Mutations in a minibinder against the foldase PrsA

Target, PrsA from Lactococcus lactis subsp. cremoris: CQSNQTDQTVATYSGGKVTESSLYKELKQSPTTKTMLANMLIYRALNHAYGKSVSTKTVNDAYDSYKQQYGENFDAFLSQNGFSRSSFKESLRTNFLSEVALKKLKKVSESQLKAAWKTYQPKVTVQHILTSDEDTAKQVISDLAAGKDFAMLAKTDSIDTATKDNGGKISFELNNKTLDATFKDAAYKLKNGDYTQTPVKVTDGYEVIKMINHPAKGTFTSSKKALTASVYAKWSRDSSIMQRVISQVLKNQHVTIKDKDLADALDSYKKLATTN

Starting binder, 75 residues: MSFPFYLTEEEKRQAEELRELLMSDAEGFIDALAELENIGTPLAIMDVLGIDPMDPADRRAAERFYELYRRYRRR

Modelled complex:
């Protein structure tokens, strides 16, 4: 069905004009157009299937958290990622919808939970102070030994802007991949209330670490909720798993591309859906 | 965040190499980033690297990523 009775002019020049249809024809030759179409279809399929499971409040709260985190750098953050404010909200909603789809379409088995249990360590919470040089870290340790407050020292001496104003507090799991191994090793040796007695060398300087909460591992039964959450967190970061989940959503929603020039826009998802 | 919908097996291997370089070899990271085809946005790359910029435990890695990404862009 032809929906365009007149081909609208997009731009003019001395020799003629560029029409919507001519621009569209050129756009179809770009791989980015296929990516755009795929993303539009994925969002719409997810939203149709699971939209009632993701509230506007959930999306707005996530949006506000990013805005607060980046402060005056928020607009630069959006620009660097090719977002407008509205397209960023749509991206956040897509992520939440994808997590709902994952949980609906891929159940965690008992054997997968038991496998996760073998290496499971509960998340720890520490306070930490990062300094650029070793002598500053030694002074922090001396100040702690003299009874000074860790949170006060974090605010004055830490160069970690992410945590210095929150008492230096962070929580992490043993399998975190971004913290220095030396940091994690030192933290896990501490009992609640203890702090490191010598500076811990890390990539960006020296750390002083105080253990706040090092929970007991518990039992498999008591940990099932945390284990399930950790498995889904791991799966949500696995691009192969998520591509298969999205592929199943596209199949369940009967997504069809009618334009022959764009018909292969979803091929990477179709090829992955043949298993599982 | 958006998903990296078009990662090949080679791109996944390159992402693992990038994760190791990010923390240990700034110039190697920038060089490896420059060799990627169709790398997507900074957020997409961080998602592949397992970096959550909203997690305080990952924030220094995220900040290091953006610093190196800006240096890559200036090349």
């Amino acid at each position: 069905c032809q929906s365009n009775q007149t081909d609208q002019t997009v731009a003019t020049y001395s020799g003629g004009k560029v029409t919507e249809s001519s621009l569209y024809k050129e756009l179809k030759q770009s791989p980015t157009t296929k990516t755009m179409l795929a993303n539009m279809l994925i969002y719409r399929a997810l939203n149709h299937a699971y939209g009632k499971s993701v509230s506007t409040k959930t999306v707005n709260d996530a949006y506000d958290s990013y805005k607060q985190q980046y402060g005056e750098n928020f607009d630069a953050f959006l620009s660097q990622n090719g977002f407008s404010r509205s397209s960023f909200k749509e991206s956040l909603r897509t992520n939440f919808l994808s997590e709902v789809a994952l949980k609906k379409l891929k159940k965690v088995s008992e054997s997968q939970l038991k496998a996760a249990w073998k290496t499971y360590q509960p998340k720890v919470t520490v306070q930490h102070i990062l300094t650029s040089d070793e002598d500053t870290a030694k002074q922090v340790i001396s100040d702690l030994a003299a009874g000074k407050d860790f949170a006060m020292l974090a605010k004055t001496d830490s160069i970690d802007t992410a945590t210095k104003d929150n008492g230096g507090k962070i929580s992490f799991e043993l399998n975190n991949k971004t913290l220095d191994a030396t940091f994690k090793d030192a933290a896990y040796k501490l009992k609640n209330g203890d702090y490191t007695q010598t500076p811990v060398k890390v990539t960006d300087g020296y750390e002083v670490i105080k253990m706040i909460n090092h929970p007991a591992k518990g039992t498999f039964t008591s940990s099932k909720k945390a284990l399930t959450a950790s498995v889904y967190a791991k799966w949500s970061r696995d691009s192969s798993i998520m591509q298969r989940v999205i592929s199943q959503v596209l199949k369940n929603q009967h997504v069809t591309i009618k334009d022959k020039d764009l018909a292969d826009a979803l091929d990477s998802y179709k090829k992955l859906a043949t298993t599982n | 965040m958006s998903f990296p919908f078009y990662l090949t097996e080679e791109e996944k291997r390159q992402a693992e190499e990038l994760r190791e370089l990010l923390m240990s070899d700034a110039e190697g990271f920038i060089d490896a980033l420059a060799e990627l085809e169709n790398i997507g946005t900074p957020l997409a790359i961080m998602d592949v690297l397992g970096i959550d910029p909203m997690d305080p435990a990952d924030r220094r890695a995220a900040e290091r990523f953006y610093e190196l990404y800006r240096r890559y862009r200036r090349r």

The site included a helical stretch of the target rich in aromatics (Tyr66, Tyr70, Phe77, Phe88), polar loops around Asp160, Thr178 and Asp204, and a largely helical segment from Ser236 to Ile246. All structures and effects on binding were computed, not measured.

1. Upon L43F and R64P, the complex was predicted to form far less readily than with the starting binder. Binder Leu43 had rested against target Phe77 and Asn81, while Arg64 had no stable partner. The mutant could not be placed reliably. Crowding by the ring or proline's disruption of binder helix 4 could have been responsible.

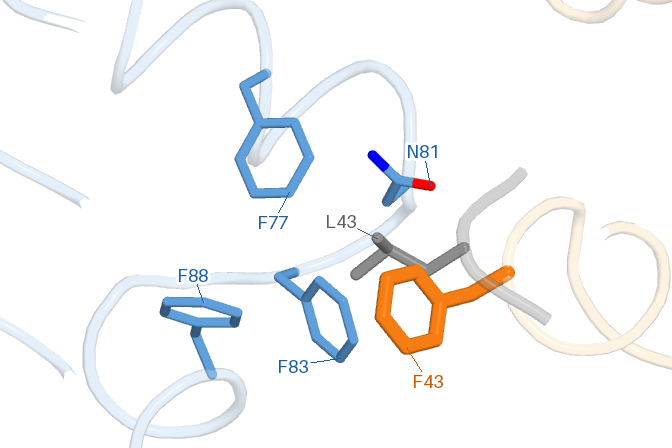
L43F near target Phe77 and Asn81, with the old side chain gray, the new one orange and target residues blue. In every panel, a dashed line is a polar contact in that particular model; the text goes by what most predictions agree on, which may be fewer bonds.

2. Given S2F and R59A, the model expected improved binding, and this mutant became the current lead. Binder Ser2 had only grazed the target, whereas Phe2 packed against target Phe88 and Leu92. Ala59 gave up arginine's hydrogen bonds to target Gln69 and the Ala162 backbone. The new hydrophobic packing plausibly outweighed that loss, though neither mutation was tested alone.

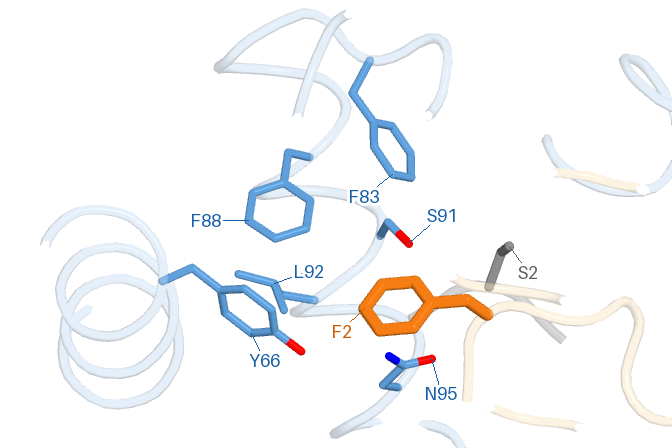
S2F beside target Phe88 and Leu92.

3. M54D was a heavy loser for predicted binding. Binder Met54 had lain against target Ser65, Tyr66 and Gln69, and with aspartate no dependable pose emerged. A short, charged side chain probably could not cover this surface and was costly to strip of water.

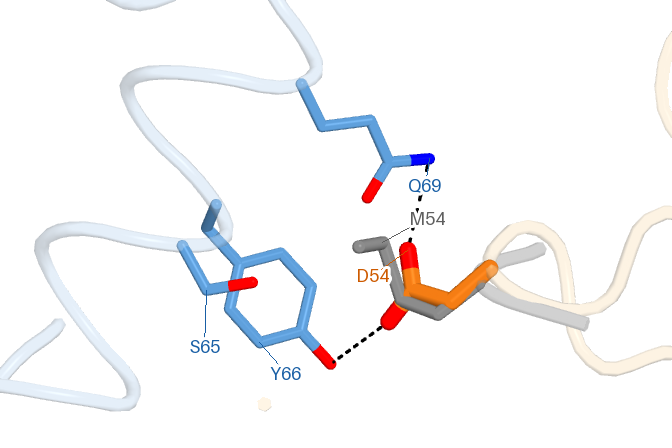
M54D with target Ser65, Tyr66 and Gln69.

4. F2A with Y66E had essentially no effect on modelled binding, and the current lead was kept. Binder Ala2 lost the packing against target Phe88 and Leu92, while binder Glu66 replaced a loosely touching tyrosine and hydrogen-bonded to target Tyr70. Gain and loss may have cancelled, although the pose also shifted.

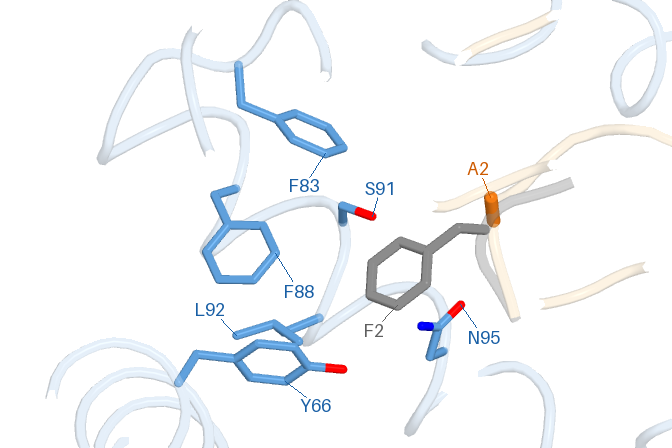
F2A near target Phe88 and Leu92.

5. L43Y with E63M amounted to a large downgrade in predicted binding. Binder Tyr43 kept leucine's contacts and added target Phe83 and a hydrogen bond to Asn95, while residue 63 still only brushed target Thr161. Elsewhere, binder Leu7 and Lys12 lost hold of target Ser239 and Ser240. Accommodating the larger ring may have strained the wider interface.

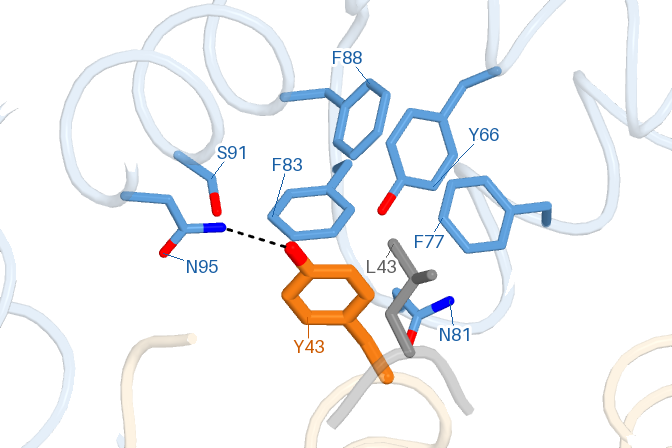
L43Y among target Phe77, Asn81, Phe83 and Asn95.

6. The P42Y and L43S mutant was predicted to be a far worse binder than the current lead. Binder Pro42 and Leu43 had together covered target Phe77, Gln80 and Asn81, and without them the pose became uncertain. Serine offered little hydrophobic surface, and tyrosine may have been too bulky for proline's place.

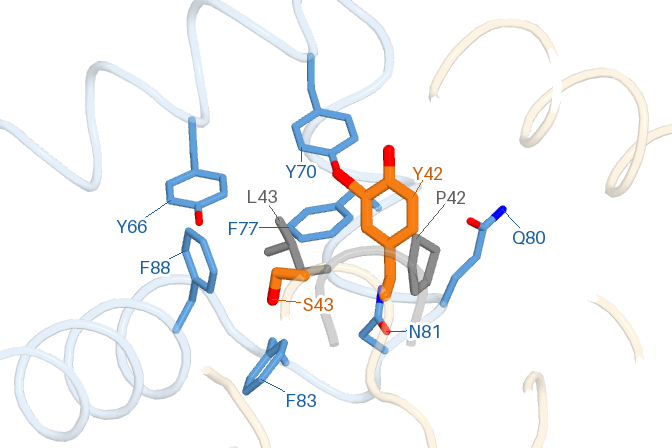
P42Y and L43S near target Phe77, Gln80 and Asn81.

7. Upon F5A and D55Q, the modelled complex formed less readily. Binder Phe5 had packed against target Ser98, Met242 and Ile246, whereas alanine retained only a backbone hydrogen bond to Gln243. Binder residue 55 lost just a faint touch on target Ser171, making the missing ring the likelier cause.

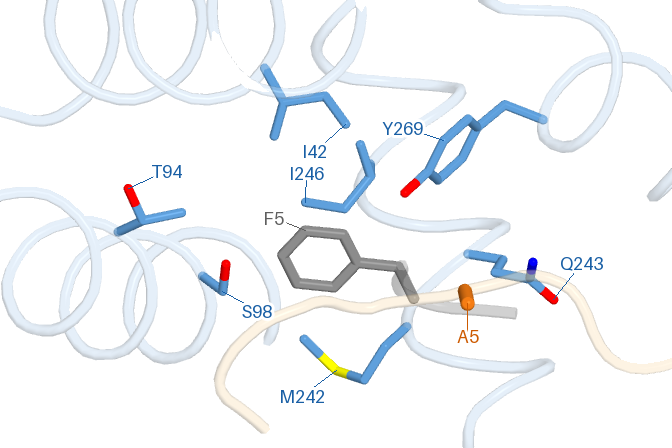
F5A with target Ser98, Met242, Gln243 and Ile246.

8. Given M23F, expected binding was about unaltered, and the mutation was not kept. Both side chains reached from binder helix 1 to target Thr203, and the ring found no additional partner.

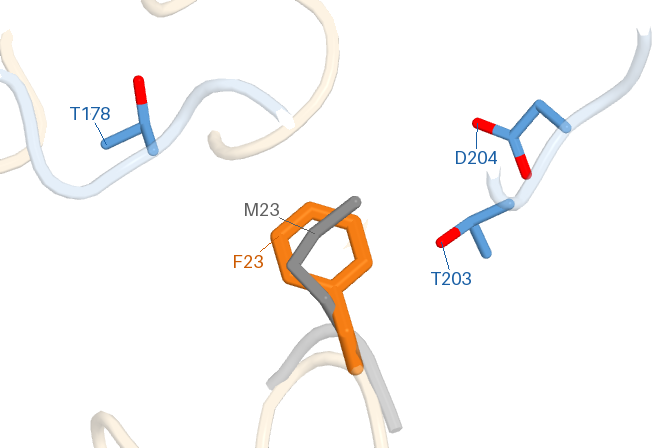
M23F beside target Thr203.

9. M1L with F2T was a loser for computed binding. Binder Met1 had made a backbone hydrogen bond to target Asn95 and leaned on Met242, but Leu1 merely skimmed the surface. The small, polar Thr2 lost the contacts with target Phe88 and Leu92. Both changes probably loosened the binder's N-terminus.

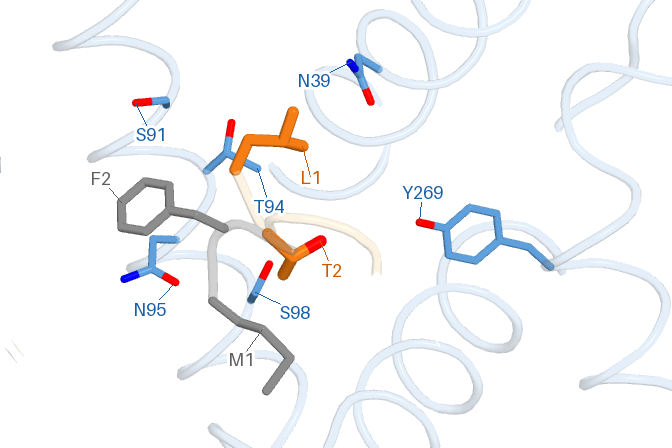
M1L and F2T near target Ser91 and Asn95, with the old binder laid onto the new pose.

10. D58T with A61E greatly weakened predicted binding. In binder helix 4, Asp58 had hydrogen-bonded to target Asn176 and Thr178, while threonine kept only the packing on Thr178. Glu61 made scant contact with that same target residue, where alanine had sat closely. This loop seemed to suit a carboxylate at 58 and a small neighbour at 61, though their effects were not separated.

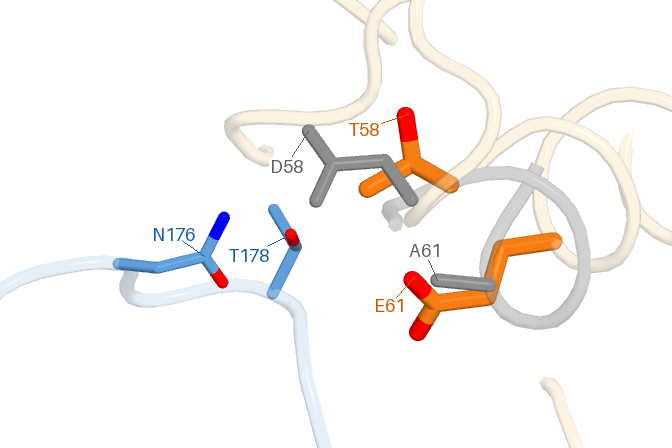
D58T and A61E facing target Asn176 and Thr178.

11. F5L with A57I was a steep downgrade in modelled binding. Binder Leu5 lost phenylalanine's contacts with target Ser98, Met242, Gln243 and Ile246, suggesting that hydrophobicity alone was insufficient there. Ile57 reached target Phe172 and Leu179, but its backbone hydrogen bond to Thr178 disappeared, as did the bond from binder Asp58 to target Asn176.

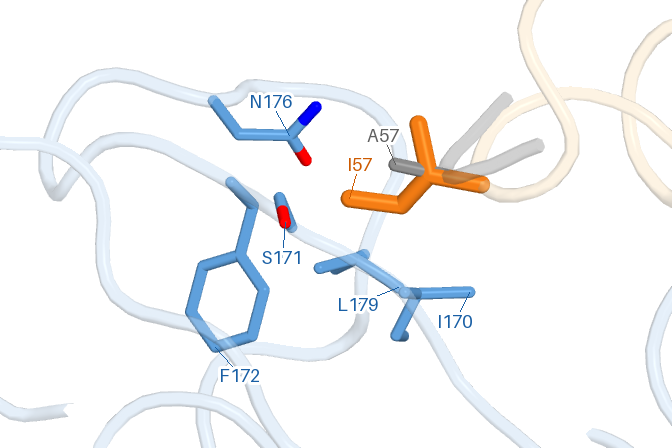
A57I near target Phe172 and Leu179.

12. The L7T and D58H mutant was a worse predicted binder than the current lead. Binder Thr7 stayed on target Ser239 and added Ser240, but His58 lay against target Thr178 without aspartate's hydrogen bonds. As with D58T, losing those bonds was a plausible cause. Binder Tyr6 and Arg60 also lost packing.

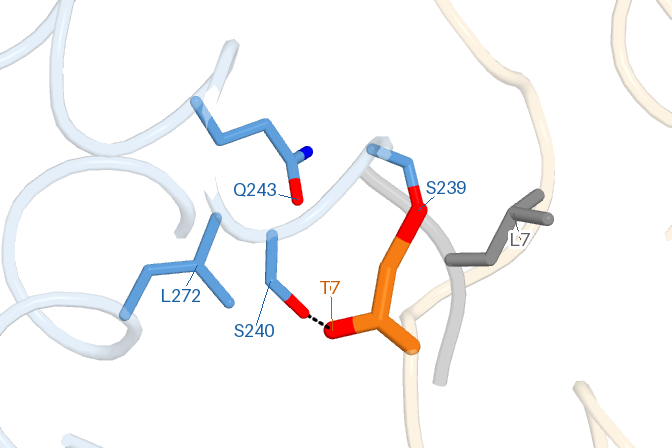
L7T beside target Ser239 and Ser240.

13. Upon F5E and A57Q, the complex was expected to form far less readily. Binder Glu5 left target Met242 and Ile246, a hydrophobic patch ill suited to a charge, and the pose moved. Gln57 exchanged the backbone bond to target Thr178 for hydrogen bonds to Asn176 and the Glu173 backbone, apparently without making up the loss.

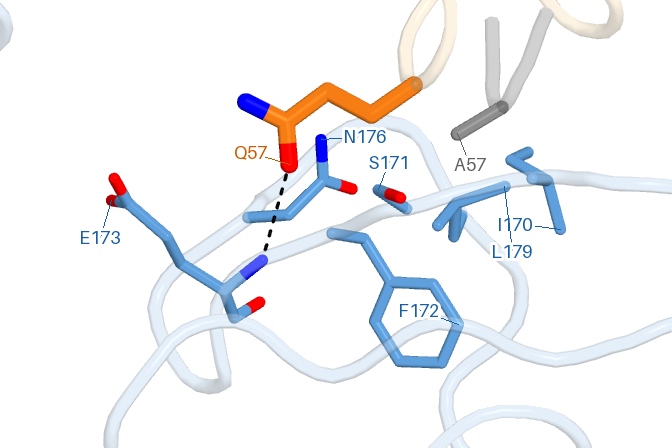
A57Q with target Phe172, Glu173 and Asn176.

14. Given F5A and D47E, the model expected diminished binding. Binder Ala5 again lost the ring's packing. Asp47, in binder helix 3, had held target Arg237 through a salt bridge and a backbone hydrogen bond, and the longer glutamate kept neither despite its equal charge. The decline resembled that of the earlier F5A mutant, leaving the cost of D47E unclear.

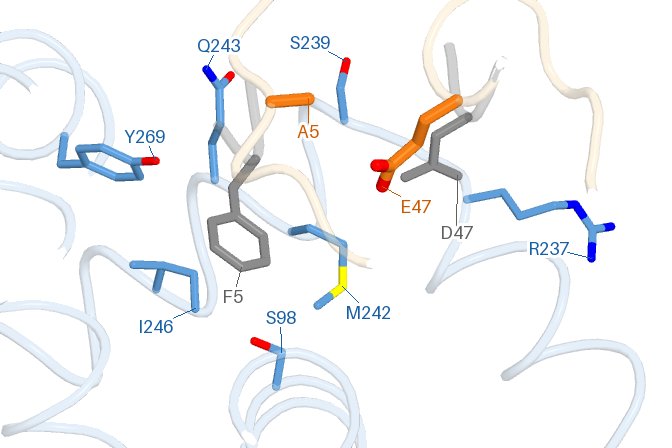
F5A and D47E near target Arg237, Met242 and Ile246.

15. F2S with P4Y came out a loser for predicted binding. Returning binder residue 2 to serine removed the packing against target Phe88 and Leu92. Tyr4 offered little in return, trading proline's glancing contact with target Tyr269 for an equally light one with Ser239.

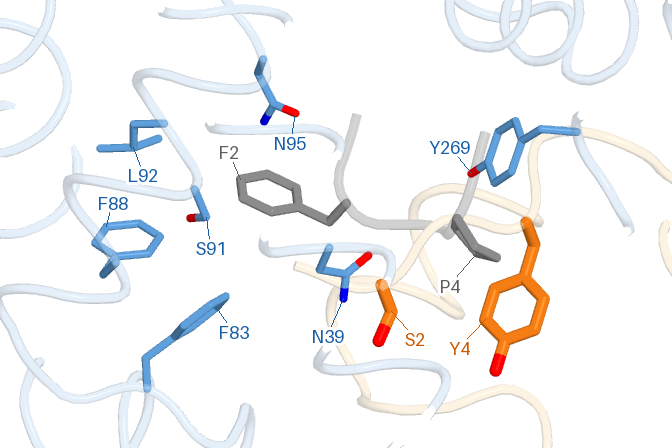
P4Y and F2S with target Phe88, Leu92 and Tyr269.

16. A62K improved predicted binding, and the mutant became the current lead. Ala62, in binder helix 4, had made no lasting contact, but lysine reached target Tyr70, probably laying its long aliphatic stem against the ring. Binder Pro53 also settled on target Tyr66, while binder Arg60 lost its packing against target Asp160.

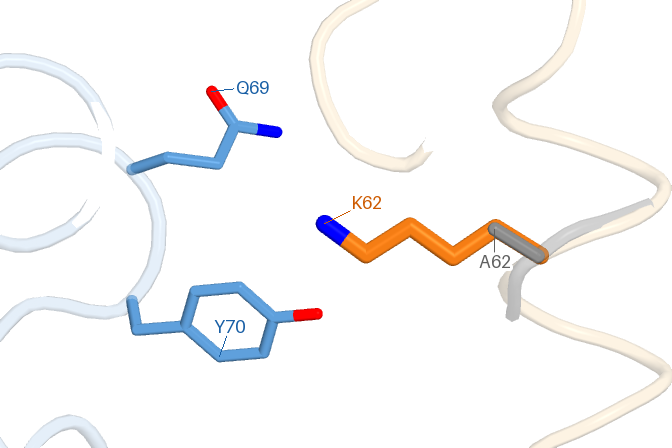
A62K beside target Gln69 and Tyr70.

17. M54L with A59Q was an upgrade to modelled binding, and both mutations were kept. Binder Leu54 preserved methionine's contacts with target Ser65, Tyr66 and Gln69, consistent with a need for nonpolar bulk. Gln59 packed against target Ala162 and restored the hydrogen bond to Gln69 once made by arginine, now without a charge. Binder Pro53 gained target Tyr70, and binder Arg60 regained target Asp160. Neither mutation could be credited alone.

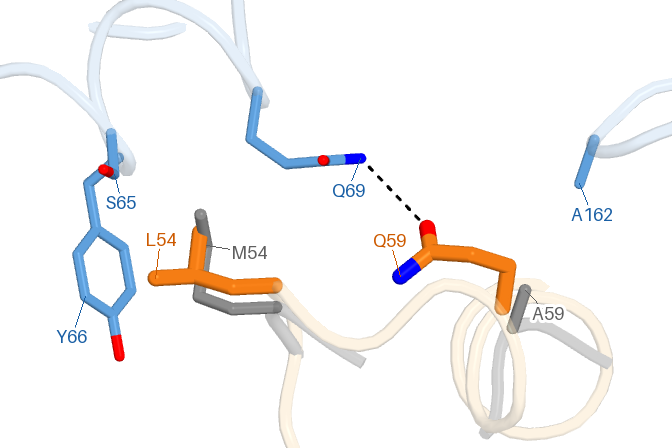
M54L and A59Q with target Ser65, Tyr66, Gln69 and Ala162.

The best design carried S2F, M54L, R59Q and A62K. It had a confidently modelled interface and was predicted to bind far better than the starting binder.

Final sequence: MFFPFYLTEEEKRQAEELRELLMSDAEGFIDALAELENIGTPLAIMDVLGIDPLDPADQRAKERFYELYRRYRRR

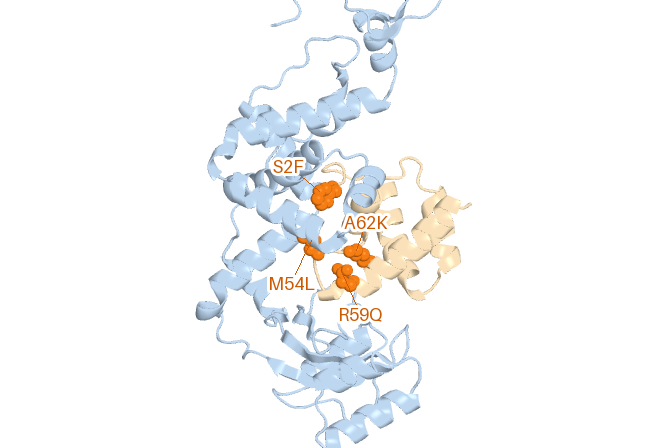
The whole final complex, with the target pale blue, the binder pale orange and side chains that differ from the start as orange spheres.

The predictions favored aromatic anchors in the binder's N-terminal loop: Phe5 against target Met242 and Ile246, and Phe2 against target Phe88 and Leu92. Every mutant lacking Phe5 fared worse, and losing Phe2 was tolerated only alongside Y66E. They also favored binder Leu43 against target Phe77, and leucine or methionine at binder position 54 against target Tyr66.

In binder helix 4, the preferred residues were Asp58 for hydrogen bonds to target Asn176 and Thr178, Gln59 for one to target Gln69, a small Ala61, and the long Lys62 against target Tyr70. The best design also retained salt bridges from binder Asp47 and Arg60 to target Arg237 and Asp204, respectively.

The predictions argued against acidic side chains at binder positions 5 and 54, aromatics or serine at 43, and proline within helix 4. Most of these preferences were inferred from paired mutations, and only the effects of M54D and A62K among them were isolated.